Biochemist: The target is the hydroxyphenylacetyl-CoA thioesterase PaaI from the Terrabacteria group: MQHLGMRLVDATLGAATVEMTVTDDMLNFHGTANGGAVFALADVAFAVASNSHGVPAVGVQMTISYMAPAGAGDRLVATAMEERRTRRLAWYRIEVRRDETLLALAHGLVYRMEADLPKEVRPDAATKPREKGGSR

The starting nanobody, numbered sequentially along its chain, is: EVQLLESGGGLVQPGGSLRLSCAASGRDFFIPRMAWFRQAPGKERELVSEITWVGETKYADSVKGRFTISRDNSKNTLYLQMNSLKPEDTAVYYCNAYVVIFSSLDEYWGQGTLVTVSS

Predicted complex (target, then binder):
């Protein structure tokens, strides 16, 4: 069981860059990075970019196309960029690259939750690290 | 897995100043938004100020011009500079954050730090 080792490189309004180095435990039998690891990297960049405005956003849909393989030791960089944002929806393009080579292209859609900040009572210093239901 | 730890509260005279800090600790997280809330005795908890990752801020009307929120993204630390303090600013001040861990978004609260403004 291995930690994925992702690092946030940068975040701005509607955009994020996240990197990951391919480790041996991410490889399929062909010696290339499995699609799940590449997807996870794209998904993290998407989550950072879509939440960068400070309005909670939950993923509704994400699709990915795998275009070229990655090998052990490759530094992969996912760049998520907002294509459009409305009150309730926002669309993102996510590119996963090794250097200049595009290894995967993803698109994501989030639902934006315009909720007020919680005003809940904090009765006994019990801190809840998560929301109930609906969060992704 | 993420913990928020406030500090800097205390007793101060009217017109005085305090600086609150909130350090976020943990692994592999991104904090798109941090905020200060306060709760005075017998009152509901209210938003004081909030700040996004890129530095966009909002303030409650009651503190505009007197309080300044800031954050240091390299240290994942939130600050509140409170100037020209009034007795009505007396409250427990709480750090609040939305945190992205991996690809999940969750909300976290600190334990609070007491600010008392009194002669």
């Amino acid at each position: 069981m291995q930690h994925l080792g992702m690092r946030l490189v940068d975040a701005t309004l509607g955009a994020a860059t996240v990197e990951m180095t391919v480790t041996d435990d991410m490889l399929n039998f062909h010696g290339t990075a499995n699609g799940g690891a590449v997807f996870a990297l794209a998904d993290v960049a998407f989550a950072v970019a879509s939440n960068s405005h400070g309005v909670p956003a939950v993923g509704v849909q994400m699709t990915i196309s795998y275009m070229a393989p990655a090998g052990a030791g490759d530094r992969l960089v996912a760049t998520a960029m907002e294509e459009r944002r409305t009150r309730r929806l926002a669309w993102y393009r996510i590119e996963v690259r090794r250097d200049e080579t595009l290894l995967a292209l993803a698109h994501g859609l989030v639902y934006r939750m315009e909720a007020d900040l919680p005003k809940e009572v904090r009765p006994d210093a019990a801190t809840k690290p998560r929301e109930k239901g609906g969060s992704r | 897995e993420v913990q928020l730890l406030e500090s800097g509260g205390g007793l101060v005279q009217p017109g005085g100043s305090l600086r609150l800090s909130c350090a976020a600790s943990g692994r592999d997280f991104f904090i798109p938004r941090m905020a200060w809330f306060r709760q005075a005795p017998g009152k509901e908890r209210e938003l004081v100020s909030e700040i996004t990752w890129v530095g966009e801020t909002k303030y409650a009307d009651s503190v505009k011009g007197r309080f300044t929120i800031s954050r240091d993204n390299s240290k994942n630390t939130l600050y509140l500079q409170m100037n020209s303090l009034k007795p009505e600013d007396t409250a427990v001040y709480y750090c609040n954050a939305y945190v992205v861990i991996f690809s999940s978004l969750d909300e976290y609260w600190g334990q609070g730090t007491l600010v008392t403004v009194s002669s």

Structural biologist: All the structures and outcomes here are model predictions, untested by experiment.

Biochemist: In the binder's CDR2, E56 grazes the target's L13. What does E56->I do?

Structural biologist: It is predicted to leave binding about the same, so it is not kept. The variant cannot be placed reliably, leaving isoleucine's contacts unknown.

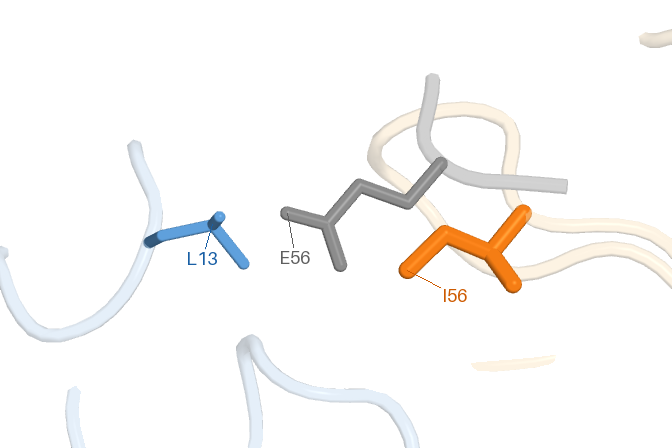
E56->I near target L13, with the old side chain gray, the new one orange and target residues blue. The close-ups each come from a single predicted structure, whose polar contacts are dashed; the discussion ignores those that don't recur across predictions.

Biochemist: F102 in CDR3 lightly touches target L4 and V44. What about F102->M?

Structural biologist: The calculation has no real preference, and phenylalanine stays. The binder shifts and methionine brushes target V44 and A47, apparently trading one loose hydrophobic contact for another.

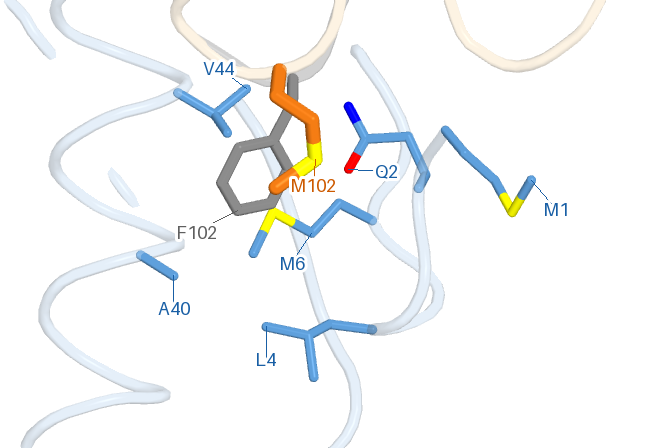
F102->M with target residues including L4 and V44.

Biochemist: R33 in CDR1 rests against target G54 and L117. How does R33->P fare?

Structural biologist: It is expected to be a weaker binder, and no dependable pose emerges. Proline lacks arginine's reach and restricts the backbone; either could matter.

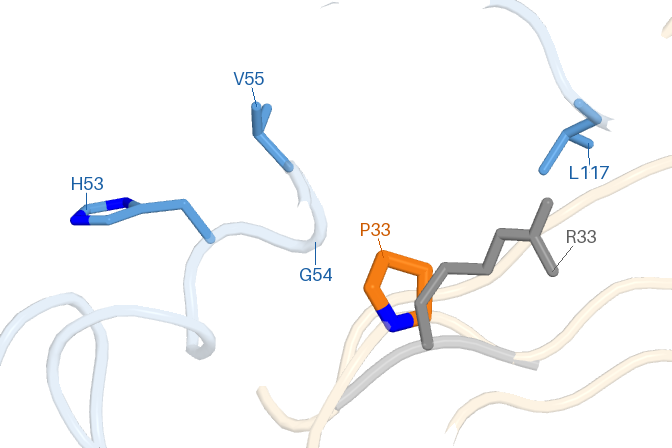
R33->P laid onto the earlier pose, with target H53, G54, V55 and L117.

Biochemist: L105 in CDR3 sits against target P56. And L105->Q?

Structural biologist: That is predicted to impair binding. Its placement is uncertain, but a polar amide is plausibly a poorer partner than leucine for proline's nonpolar ring.

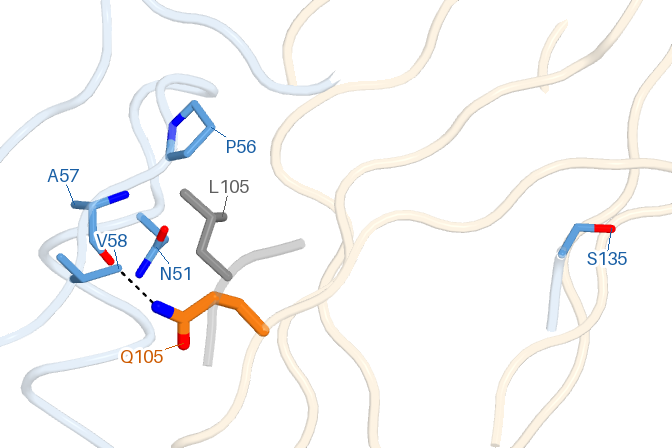
L105->Q with target residues including N51 and P56.

Biochemist: Y98, also in CDR3, contacts target P56 and L117. What happens with Y98->K?

Structural biologist: The calculation disfavors it and finds no convincing arrangement. Putting a charge against those nonpolar side chains may be costly.

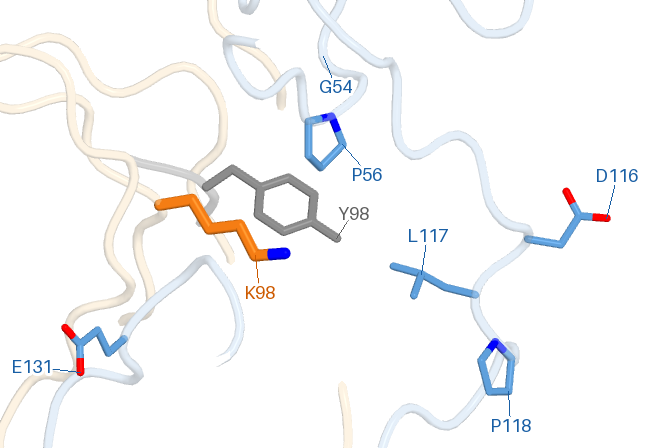
Y98->K with target residues including P56 and L117.

Biochemist: V54 in CDR2 lies against target T12 and L13. How about V54->L?

Structural biologist: A predicted loss, without a trustworthy pose. Both residues are hydrophobic, so perhaps leucine's longer shape fits less well than compact valine.

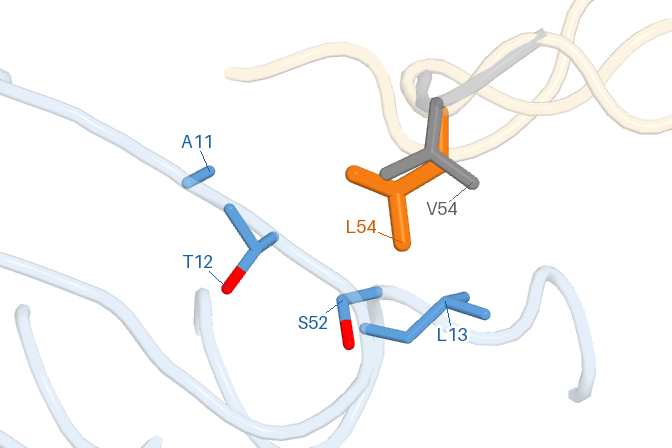
V54->L laid onto the earlier pose, with target A11, T12, L13 and S52.

Biochemist: Back to the binder's R33, beside target G54 and L117. What does R33->L give?

Structural biologist: It is predicted to impair binding, with the docking again unresolved. Since leucine and proline both lose, arginine's length or polar tip may be what counts.

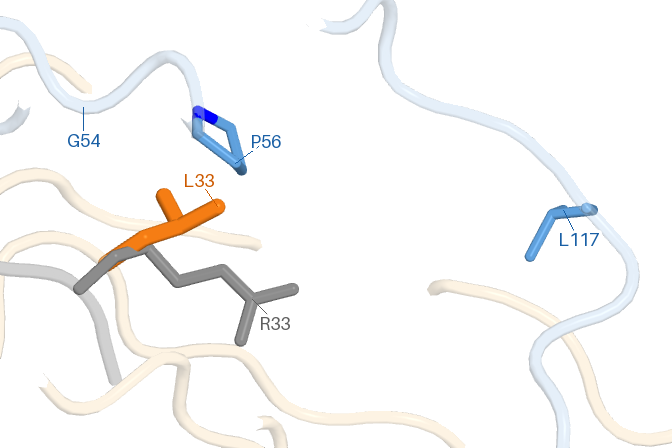
R33->L with target G54, P56 and L117.

Biochemist: F30 in CDR1 nestles against target L8, A11 and V48. And F30->M?

Structural biologist: This variant is expected to be a weaker binder. Its position is unclear, but flexible methionine probably covers that hydrophobic patch less well than a broad, rigid ring.

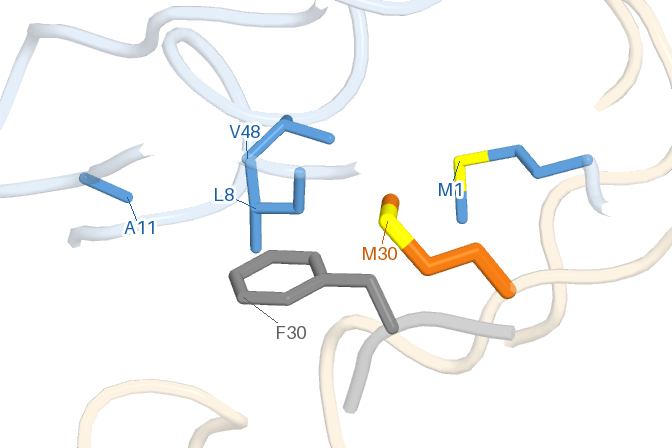
F30->M with target M1, L8, A11 and V48.

Biochemist: Returning to the binder's Y98, against target P56 and L117, what about Y98->L?

Structural biologist: That is predicted to improve binding and becomes the working design. The pose moves, and leucine keeps the P56 contact while giving up L117. A smaller, uncharged side chain may let the binder settle better against the proline.

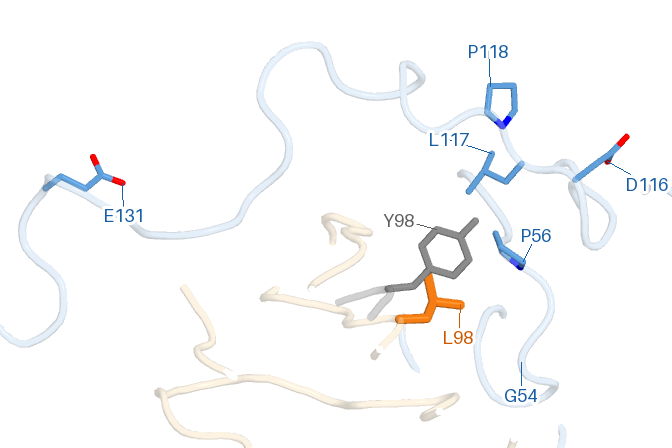
Y98->L with target residues including P56 and L117.

Biochemist: W53 in CDR2 hydrogen-bonds to the backbone of target A11. What does W53->Y do?

Structural biologist: Predicted binding is essentially unchanged, so tryptophan remains. In a shifted pose, tyrosine leans on A11 without that bond, suggesting that aromatic contact can suffice.

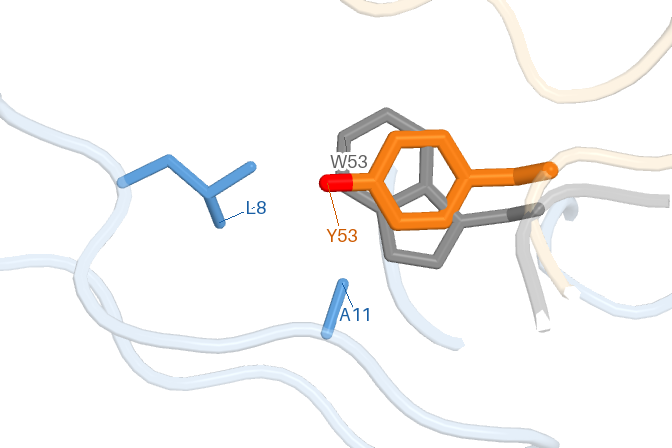
W53->Y with target L8 and A11.

Biochemist: Y108 in CDR3 has no consistent contact with the target. And Y108->N?

Structural biologist: It is neutral in the calculation and is not carried forward. The pose changes, but asparagine also finds no lasting partner, as expected for a position outside the interface.

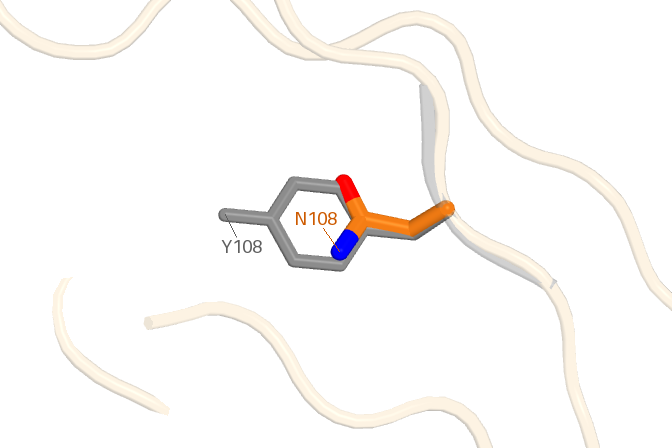
Y108->N with the old binder laid onto the new pose and no target residue close enough to draw.

Biochemist: The working design's L98 rests on target P56. How does L98->V fare?

Structural biologist: A large predicted loss, with no reliable binding arrangement. Valine is shorter and branches next to the backbone, so it may fall short of P56. Alongside tyrosine and lysine, this suggests a need for a nonpolar residue of quite specific size.

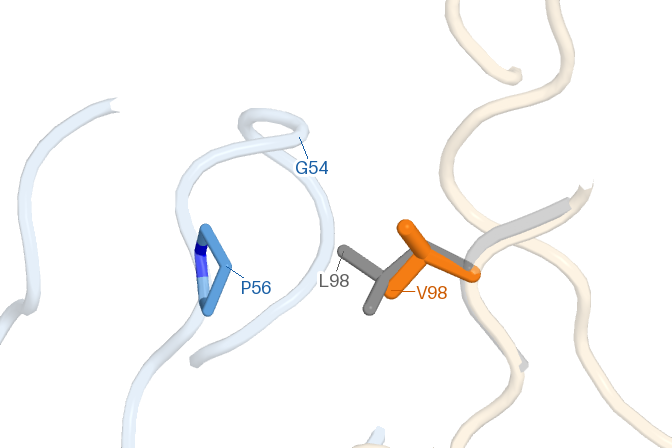
L98->V laid onto the earlier pose, with target G54 and P56.

Biochemist: T52 in CDR2 just brushes target H53. What about T52->I?

Structural biologist: It is expected to be a much stronger binder and joins L98 in the working design. The binder repositions, isoleucine presses against H53, and the binder's R33 gains a hydrogen bond to the backbone of target G54. Replacing a hydroxyl with a longer hydrocarbon branch probably fills space beside the histidine.

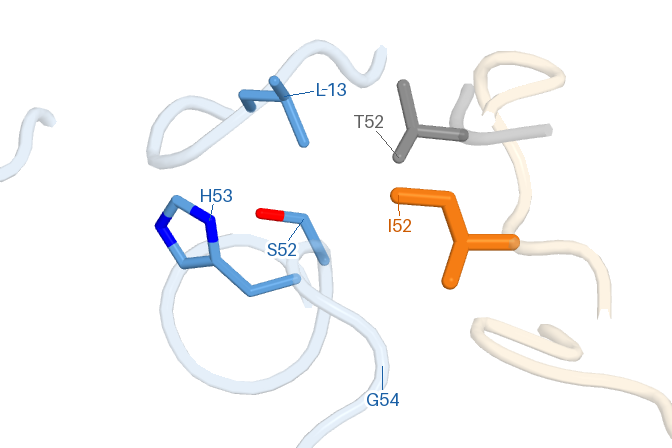
T52->I with target L13, S52, H53 and G54.

Biochemist: With the binder's I52 against target H53, what does I52->V do?

Structural biologist: The calculation strongly disfavors it. Valine only skims target H53 and G54, and the binder's R33 loses its hydrogen bond. Valine is about threonine's size, so isoleucine's extra reach seems to matter more than simply removing the hydroxyl.

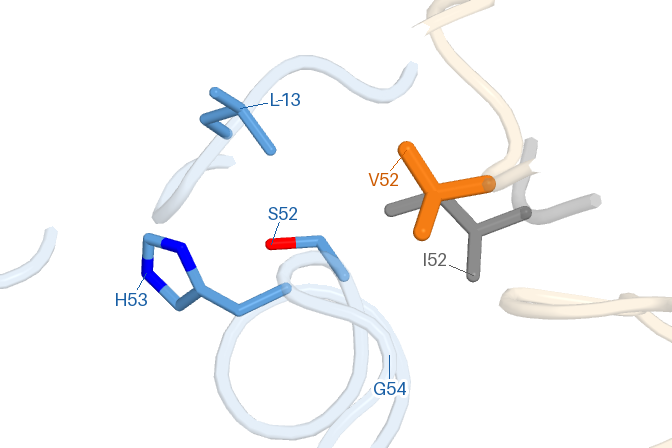
I52->V with target L13, S52, H53 and G54.

Biochemist: The binder's W53 now lies against target A11. And W53->L?

Structural biologist: That is predicted to impair binding greatly. Leucine still contacts A11 in an altered pose, and the binder's R27 even picks up target H3, so the contacts alone don't explain it. Since tyrosine is tolerated in the earlier design, a broad aromatic face may be important.

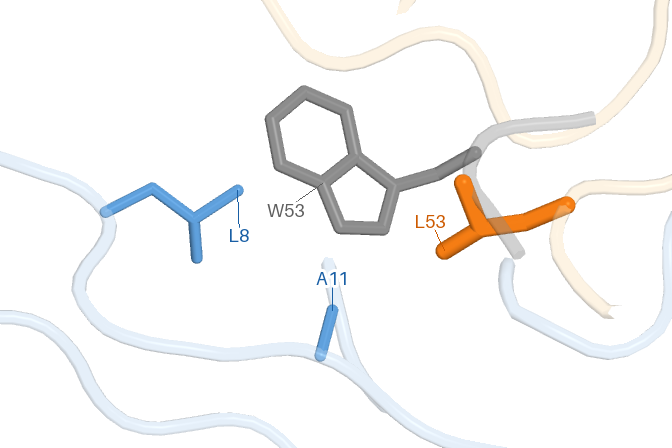
W53->L with target L8 and A11.

Biochemist: D28 in CDR1 now touches target Q2 and hydrogen-bonds to its backbone. What happens with D28->Q?

Structural biologist: It is a predicted gain and is kept. Glutamine itself only grazes target H3, but the pose shifts. The binder's R27 forms a backbone hydrogen bond to H3, and its F29 settles against target M6 and R7. Meanwhile, binder R33 loses its bond to target G54, and binder V100 leaves target N51. The benefit is probably indirect, with the neighboring CDR1 residues seating better once aspartate is gone.

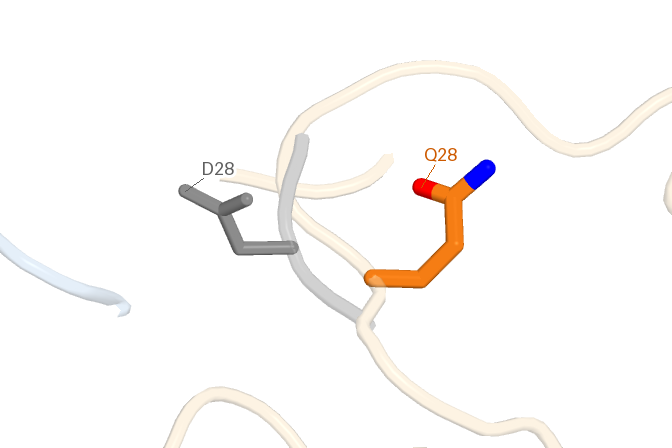
D28->Q with the old binder laid onto the new pose and no target residue close enough to draw.

Biochemist: Which design comes out best overall?

Structural biologist: The one carrying D28->Q + T52->I + Y98->L. It is expected to be a much stronger binder than the start, and its interface is modelled with confidence. Its sequence is: EVQLLESGGGLVQPGGSLRLSCAASGRQFFIPRMAWFRQAPGKERELVSEIIWVGETKYADSVKGRFTISRDNSKNTLYLQMNSLKPEDTAVYYCNALVVIFSSLDEYWGQGTLVTVSS

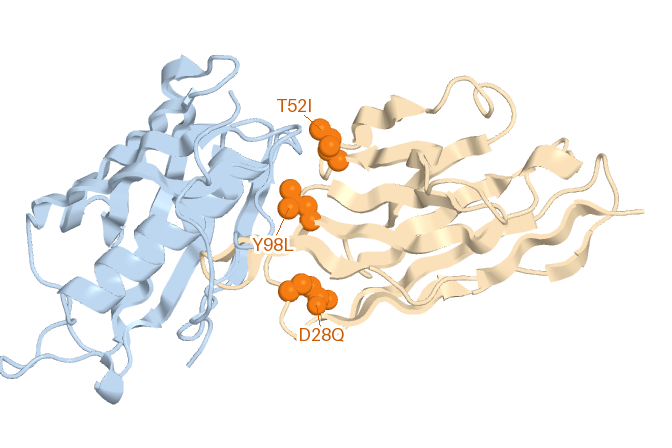
The final complex, with the target pale blue, the binder pale orange and side chains that differ from the start as orange spheres.

Biochemist: So what does this target want from a binder?

Structural biologist: The predictions favor mostly hydrophobic contact with closely matched shapes. The target's patch around L8, A11, V44 and V48 takes aromatic rings from the binder's F29, F30 and W53. The binder's F102 reaches target L4 and V44, although methionine is tolerated there in the starting design.

Elsewhere they favor aliphatic residues of the right length: binder I52 against target H53 and G54, binder V54 against target T12 and L13, and binder L98 and L105 against target P56. The binder's P32 rests on target N51. Hydrogen bonds run from binder S103 to target D43 and from the backbone of binder R27 to target H3, and glutamine is preferred to aspartate at binder position 28.

On the binder, the calculations argue against shortening 52 or 98 to valine, lengthening 54 to leucine, and putting charged or polar side chains against the target's P56. They also disfavor methionine at 30, leucine at 53, and proline or leucine in place of R33.